The surface covered by this binder included an exposed strand edge, neighbouring helices and a hydrophobic patch. It belonged to the SAD domain of a threonyl/alanyl tRNA synthetase from Bacillaceae, and the binder was a helical minibinder of 91 residues. The structures and binding outcomes were all predictions, with no experiment behind them.

The target sequence was MQYHTLLHVISGYLYEHYNALATSSQIEKEHARLELSFSPEIMEEIPFDQLEQSIKKILAQPHNVYTKTISRAEAELKKAGVIKTVIHLLPASLNEIRIVQINDIDEQTCGGTHVNNTNEIKDFSIMKIQQKGPAKKRIKIQLLD

The starting binder was GRLRIDFDPLSRRELEEFFRNIYDYVAKERGRPMSDAEKRRKARRATDAYFARRHIDGDRAMLEAMFKVGERDPDMRDFARLMLRERRANQ

Predicted structure:
């Protein structure tokens, strides 16, 4: 499952830092692919030539993701990062909401993803980054032995 | 720190209700009526799109499903854009 964890980290980093949205992903025997959509303006600001190094730095540090269950009333009090509109549209019968806690340190180190056991990913390479449309890129990834 | 809703605990039935509530919200905001049958059909499609992505990342998969559906559904696209704006504003 190392490819799943790796794709999660890469897509989470790009989502949190650059609002990129994964449109598809695929895991093959010897590699994985990730397609993402970007806004054209933000895409020019993304340092793709440094992406591999940035992800390796995140993977080299131990990370813990904290989840907890809070009451709906507590969630409605607008704690940082909670989207007001979504809270009001959740099913009326739902009295408790599970949340992921993301603090400033975890945002910097894990790209806002909730990934356990990143130590299990030994090493990887970004084999190729392709333009697949005006605002879409495909990233090919391979784990290294 | 920043808090994100984890959608993984929601059942298929709860997710369908969530998406129906979204379409109710958008219909009211735009003054554009939508029949109950249309809402249920669109909500089921959005729920399917979420479950197709859930194995990757449950809390992120929601927004990705919304934008995928929104490629051909302006109501969902506009809602997904609203969510991104509120997410940015609440950071």
């Amino acid at each position: 499952m190392q490819y799943h964890t790796l794709l999660h980290v890469i897509s989470g980093y790009l989502y949190e830092h650059y609002n990129a949205l994964a449109t598809s992903s695929q895991i093959e025997k010897e590699h994985a692919r990730l397609e993402l959509s970007f806004s054209p303006e933000i895409m020019e600001e993304i340092p793709f030539d440094q992406l591999e190094q940035s992800i390796k730095k995140i993977l080299a540090q131990p990370h813990n993701v904290y989840t907890k269950t809070i009451s709906r009333a507590e969630a409605e009090l607008k704690k940082a990062g909670v989207i007001k509109t979504v809270i009001h549209l959740l099913p009326a019968s739902l009295n408790e909401i599970r949340i992921v806690q993301i603090n400033d340190i975890d945002e910097q180190t894990c790209g806002g993803t909730h990934v356990n056991n990143t130590n299990e990913i030994k090493d990887f390479s970004i084999m190729k980054i392709q333009q697949k449309g005006p605002a879409k890129k495909r990233i090919k990834i391979q784990l290294l032995d | 720190g920043r808090l994100r809703i984890d959608f993984d605990p929601l059942s298929r039935r709860e997710l369908e209700e969530f998406f129906r509530n979204i379409y109710d919200y958008v219909a009211k905001e735009r003054g554009r009526p939508m029949s109950d049958a249309e809402k249920r059909r669109k909500a089921r499609r959005a729920t399917d799109a979420y479950f197709a992505r859930r194995h990757i990342d449950g809390d992120r998969a929601m927004l990705e499903a919304m934008f995928k559906v929104g490629e051909r559904d302006p109501d969902m696209r506009d809602f997904a854009r609203l969510m991104l704006r509120e997410r940015r504003a609440n950071q």

The binder's N-terminal loop ran alongside the target strand from Ile97 to Ile102. Its first helix lay over target Val86, Leu89 and Pro91, while its third and fourth helices reached target Tyr15, Glu16 and Leu21. Each variant was built on the best design so far, the template, and compared with it.

The first variant combined L3V and D36A. Binder Leu3 lay against target Lys79, Ile99 and Gln101, while Asp36 had no steady partner. With the template as the baseline, predicted affinity stayed about level, and neither mutation was kept. Valine still reached target Ile99 and Gln101, which suggested that a smaller hydrophobic side chain could serve here.

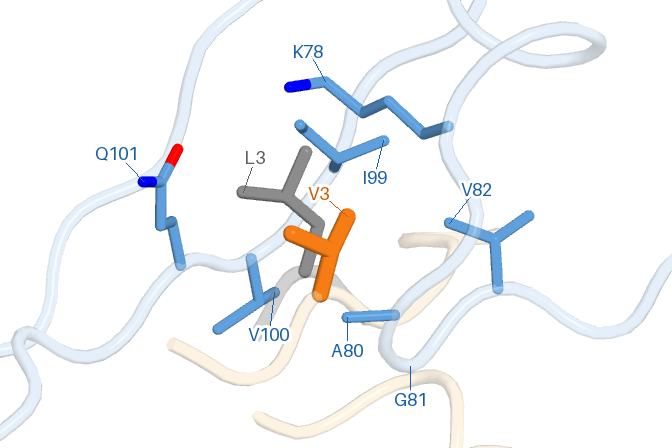
L3V near target Ile99 and Gln101, with the old side chain gray, the new one orange and target residues blue. The close-ups each come from a single predicted structure, whose polar contacts are dashed; a bond that most other predictions lack is treated as absent in the text.

Next came R53K and R60E. Binder Arg53 grazed target Thr23, while Arg60 hydrogen-bonded to target His8 and Ser11 and rested on Tyr15. With these applied, predicted binding was reduced. Neither replacement held a steady contact, and the binder shifted. Glutamate, shorter and oppositely charged, probably could not stand in for arginine.

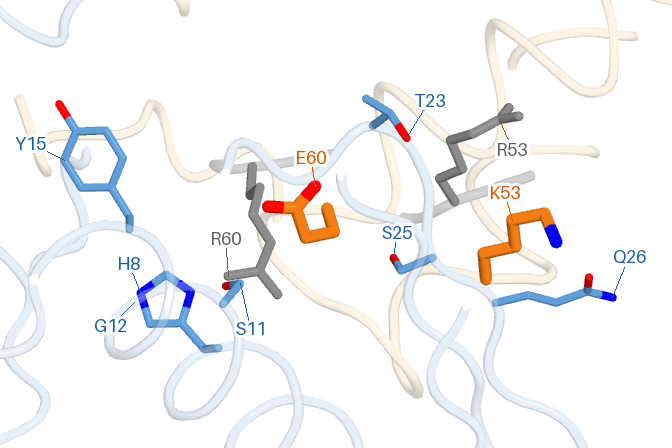
R60E and R53K with target His8, Ser11, Tyr15 and Thr23.

I5V and R87K altered binder Ile5, nestled against target Val86, Ile87 and Ile97, and Arg87, which bonded to target Tyr15 and formed a salt bridge with Glu16. This variant was predicted to associate far less readily, and no reliable pose emerged. Valine fills less space and lysine offers fewer hydrogen bonds, so either could have mattered.

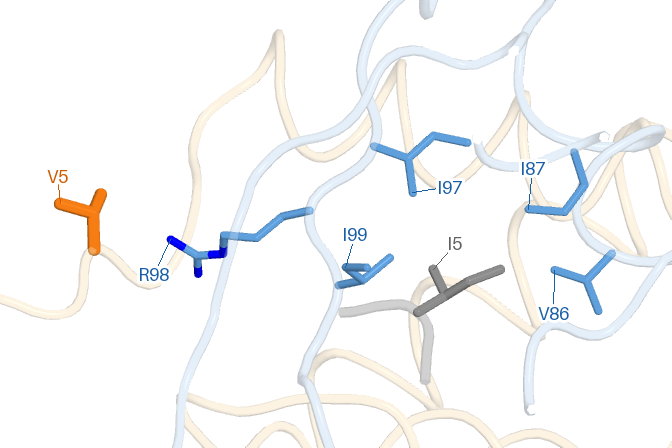
I5V laid onto the template's pose, near target Val86, Ile87 and Ile97.

R2P was paired with F67W. Binder Arg2 had a backbone hydrogen bond to target Ile102 and a salt bridge to Glu107, and Phe67 sat on target Leu21. The pair stabilized the modelled complex and entered the template. Proline gave up those bonds and only brushed target Ala80 and Gly81, but tryptophan spanned Leu21 and Ser37. The broader ring may have helped, as may a stiffer loop.

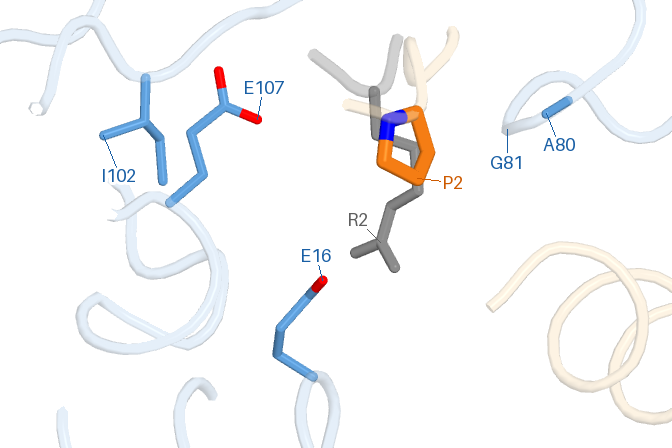
R2P with target Ala80, Gly81, Ile102 and Glu107.

D36A returned alongside D59E. Binder Asp36 still had no steady partner, while Asp59 now leaned on target Tyr15 and hydrogen-bonded to it. Relative to the template, predicted affinity rose, and both were carried forward. Glutamate kept the hydrogen bond and reached target Val82. Since Ala36 made no steady contact, that extra length was the likelier explanation, though it was never tested alone.

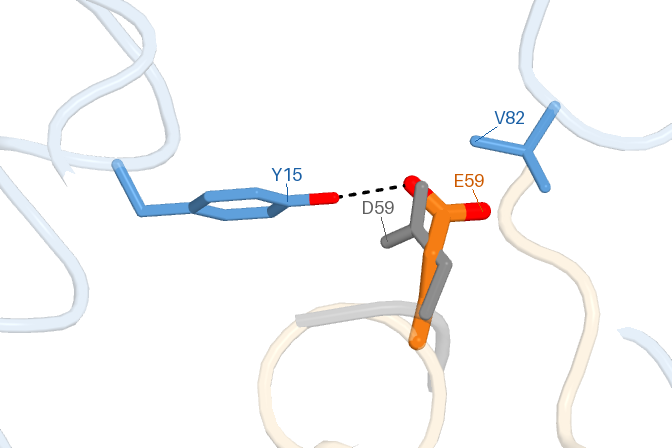
D59E with target Tyr15 and Val82.

I22E and R87Y followed. Binder Ile22 skimmed target Leu89, and Arg87 by now bonded to target Tyr15, Glu16 and Asn19. With both in place, predicted binding fell sharply, leaving no dependable pose. Tyrosine could not supply the salt bridge, and glutamate may have disturbed a hydrophobic part of the first helix.

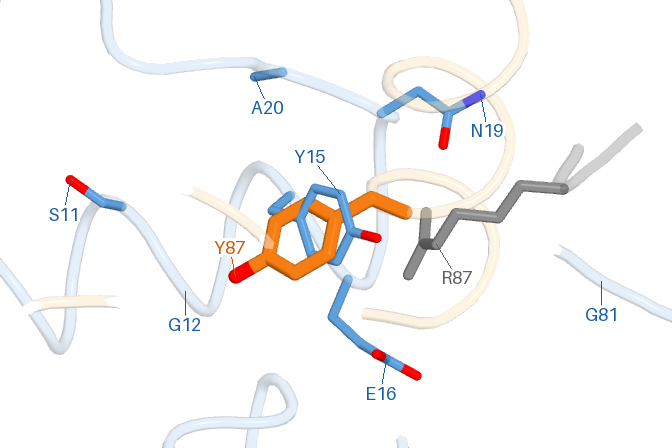
R87Y laid onto the template's pose, near target Tyr15, Glu16 and Asn19.

Another variant joined R13A to W67F. Binder Arg13 had no lasting target contact, while Trp67 covered target Leu21 and Ser37 and hydrogen-bonded to the serine. Modelled association was far poorer than the template's. Phenylalanine retained only target Leu21, consistent with a role for tryptophan's size and ring NH, although R13A might have acted through the binder's fold.

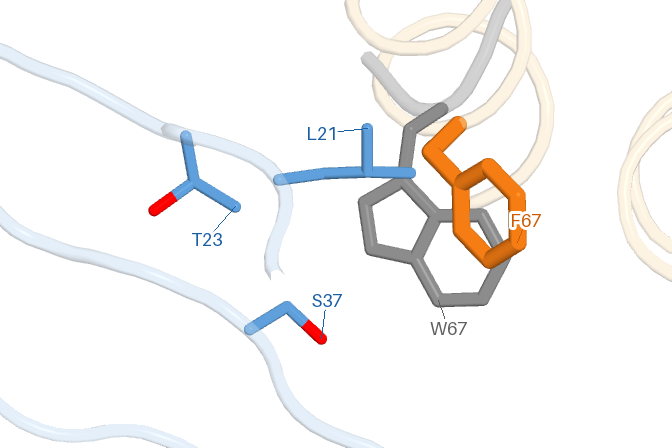
W67F with target Leu21, Thr23 and Ser37.

E59N and E86G replaced binder Glu59, which bridged target Tyr15 and Val82, and Glu86, salt-bridged to target Lys84. They greatly destabilized the predicted complex. Asparagine kept the bond to target Tyr15 but lost Val82, and glycine barely reached the target. Lost reach, lost charge and a more flexible helix were all plausible causes.

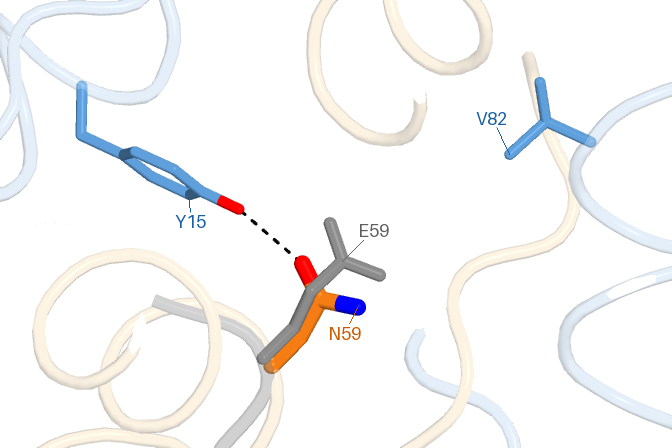
E59N with target Tyr15 and Val82.

Then came R4L and Y25W. Binder Arg4 formed a salt bridge with target Glu16, touched Tyr15 and His114, and bonded to the backbone of Val100 and Gly112. Binder Tyr25 lay on target Leu89. Against the template, predicted affinity dropped steeply. Tryptophan still met target Leu89, but leucine kept only the backbone bond to Val100, pointing toward the loss of arginine's charged tip.

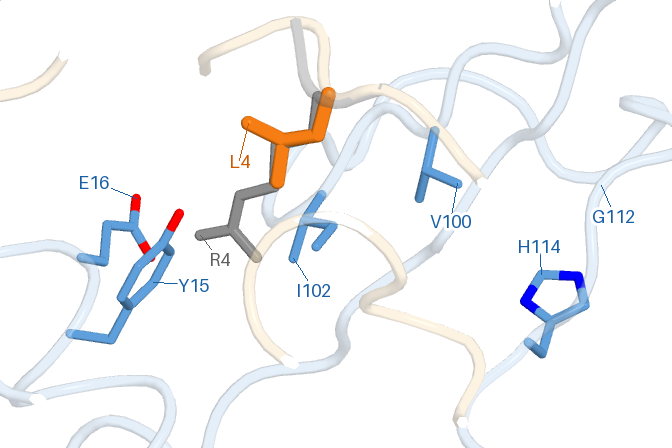
R4L with target Tyr15, Glu16, Val100, Gly112 and His114.

E17F and N90D changed binder Glu17, resting on target Pro91, and Asn90, resting on target Ala80. With these applied, expected binding was greatly reduced, and the binder could not be placed with confidence. Those modest contacts did not explain so large an effect.

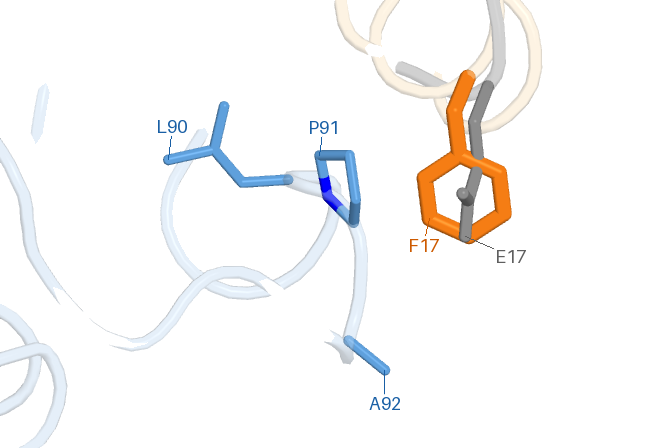
E17F laid onto the template's pose, near target Leu90, Pro91 and Ala92.

E17G came with I56L, again changing the binder glutamate beside target Pro91, along with an isoleucine that grazed target His114. The variant was predicted to associate much less readily and had no convincing pose. Glycine can weaken a helix, but since phenylalanine had fared similarly, glutamate itself may have been useful. Both variants, however, carried another mutation.

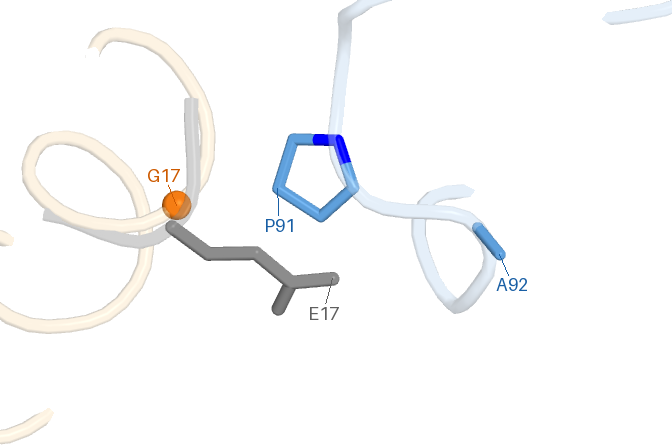
E17G laid onto the template's pose, near target Pro91 and Ala92.

F7K and R87N involved binder Phe7, packed against target Val86 and Leu90, and Arg87, with its bonds around target Glu16. The modelled complex was severely destabilized, with no trustworthy pose. Lysine brought charge to a hydrophobic patch, and asparagine lacked arginine's length and charge, so either was a reasonable suspect.

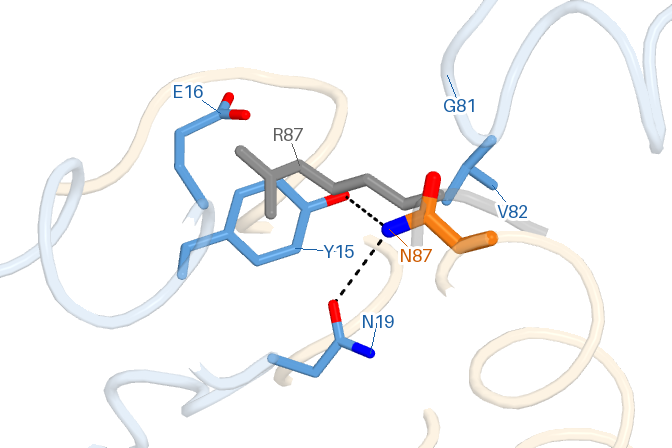
R87N with target Tyr15, Glu16 and Asn19.

R4V and L84I altered binder Arg4, the loop's partner for target Glu16, and Leu84, which touched target Asn19 and Leu21 and made a backbone hydrogen bond with the asparagine. Compared with the template, predicted affinity was lower. Isoleucine kept only target Leu21. Valine kept the backbone pairing and packed against target Val100, but like leucine it lost the salt bridge, a likely shared cost.

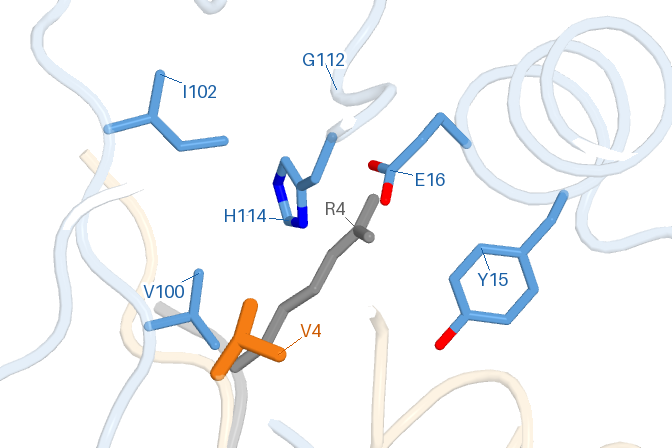
R4V with target Tyr15, Glu16, Val100 and His114.

I56Y was combined with E86H. Binder Ile56 lay at the fringe of target His114, and Glu86 paired with target Lys84. With both applied, predicted binding was enhanced, and this became the template. Tyrosine only brushed target His8, while histidine packed against Lys84 and Thr85 and hydrogen-bonded to the threonine. That fit may have outweighed the lost salt bridge, although the mutations were not separated.

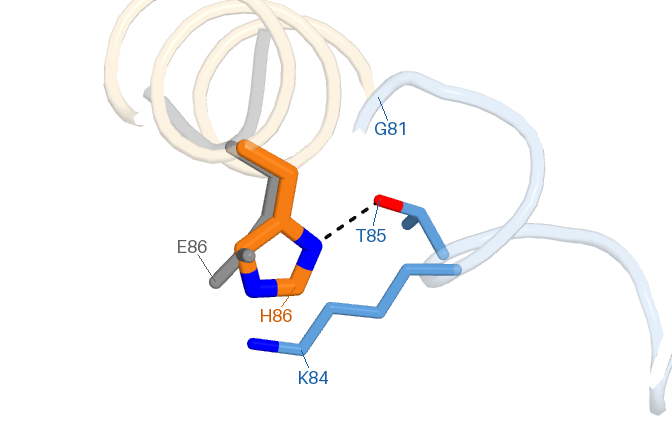
E86H with target Gly81, Lys84 and Thr85.

G1D and L3M changed binder Gly1, lightly touching target Gln101 to Asn103, and Leu3, seated on target Ile99 and Gln101. Computed association was far weaker. The binder moved, and neither new residue held a steady contact. Perhaps the added charge or the longer side chain unsettled the loop beside the strand.

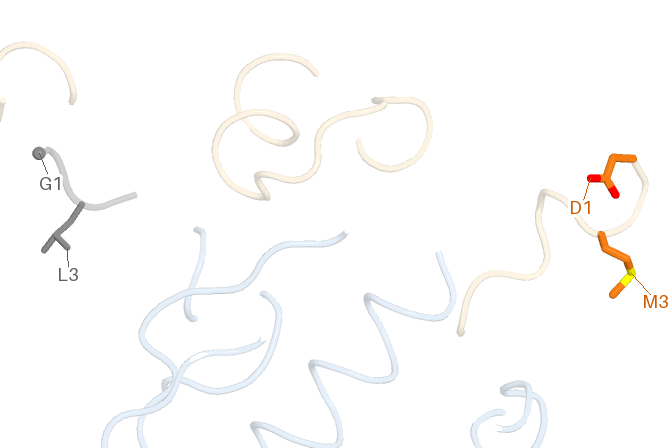
L3M and G1D, with the old binder laid onto the new pose and no target residue close enough to draw.

Y56V and L84K replaced binder Tyr56, just touching target His8, and Leu84, packed against and backbone-bonded to target Asn19. They strongly destabilized the predicted complex, and its pose was uncertain. Lysine could in principle have kept a backbone bond, so the loss of hydrophobic packing, possibly within the binder, seemed more likely.

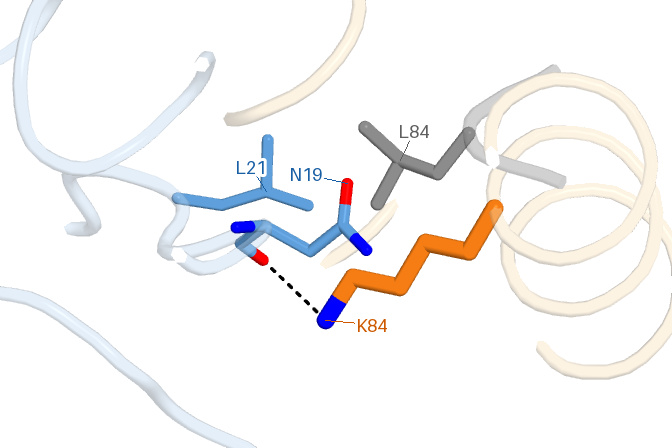
L84K with target Asn19 and Leu21.

L3S and R60T shortened binder Leu3, on target Ile99 and Gln101, and Arg60, which bonded to target His8 and Ser11 and lay across Gly12 and Tyr15. Taking the template as the baseline, predicted affinity was far lower, with no credible pose. Serine offered little hydrophobic surface, and threonine, like glutamate earlier, probably fell short of arginine's partners.

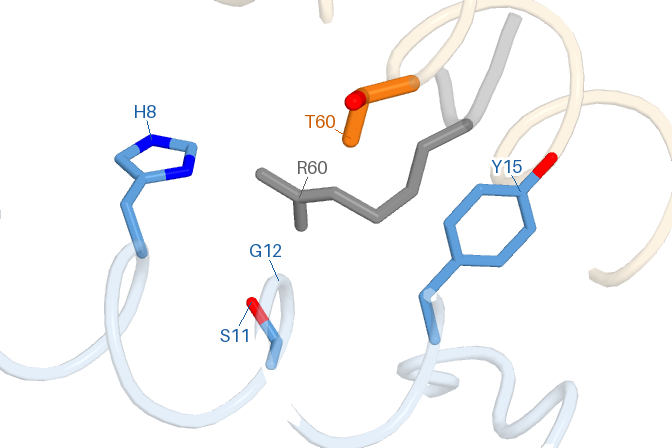
R60T laid onto the template's pose, near target His8, Ser11, Gly12 and Tyr15.

E59F and E64D altered binder Glu59, between target Tyr15 and Val82, and Glu64, which lay on target Leu21 and Ala22 and bonded to the alanine's backbone. With these applied, predicted binding was greatly reduced, and the placement was unreliable. Phenylalanine could not keep the side-chain hydrogen bond, and aspartate may have been too short.

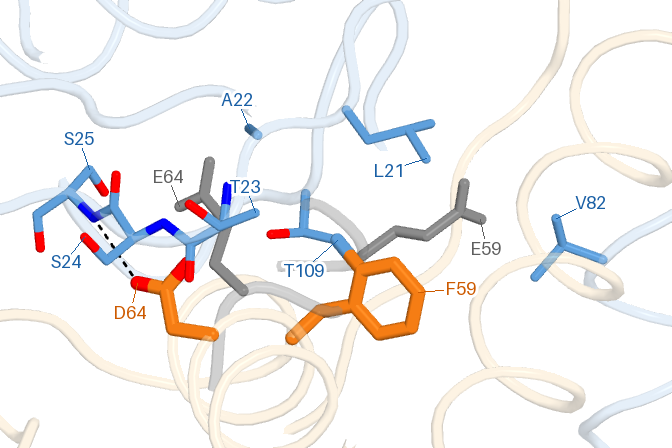
E64D and E59F with target Leu21, Ala22 and Val82.

The best design overall was therefore the I56Y and E86H variant, which also carried R2P, F67W, D36A and D59E. It had a confidently modelled interface and was predicted to bind far better than the starting binder.

Its sequence was GPLRIDFDPLSRRELEEFFRNIYDYVAKERGRPMSAAEKRRKARRATDAYFARRHYDGERAMLEAMWKVGERDPDMRDFARLMLRHRRANQ

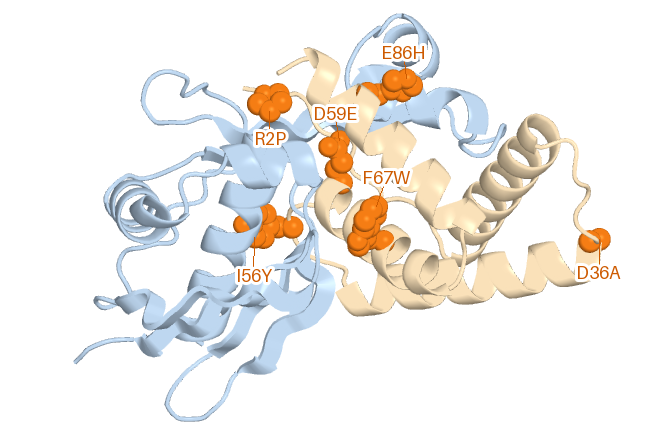
The whole final complex, with the target pale blue, the binder pale orange and side chains that differ from the start as orange spheres.

What did this target want from a binder? Mutations came in pairs, so the lessons for single positions remained inferences. Along the strand, the predictions favored backbone pairing from binder Arg4 and Asp6 to target Val100 and Arg98, flanked by leucine or valine at binder position 3 and isoleucine at 5. Over target Val86 and Leu89, the favored design kept hydrophobic cover from binder Phe18, Tyr25, Phe79 and Met83, with Glu17 beside target Pro91.

Around target Tyr15, the predictions favored long polar side chains: binder Arg4 and Arg87 paired with target Glu16, Arg60 reaching target His8 and Ser11, and Glu59 extending to target Val82. Nearby they favored binder Glu64 at the backbone of target Ala22, Leu84 against target Asn19, and rings that both pack and hydrogen-bond, namely Trp67 at target Ser37 and His86 at target Thr85. They argued against replacing the arginines at binder positions 4, 60 and 87, shortening the side chains that reached their partners, or adding charge at hydrophobic positions.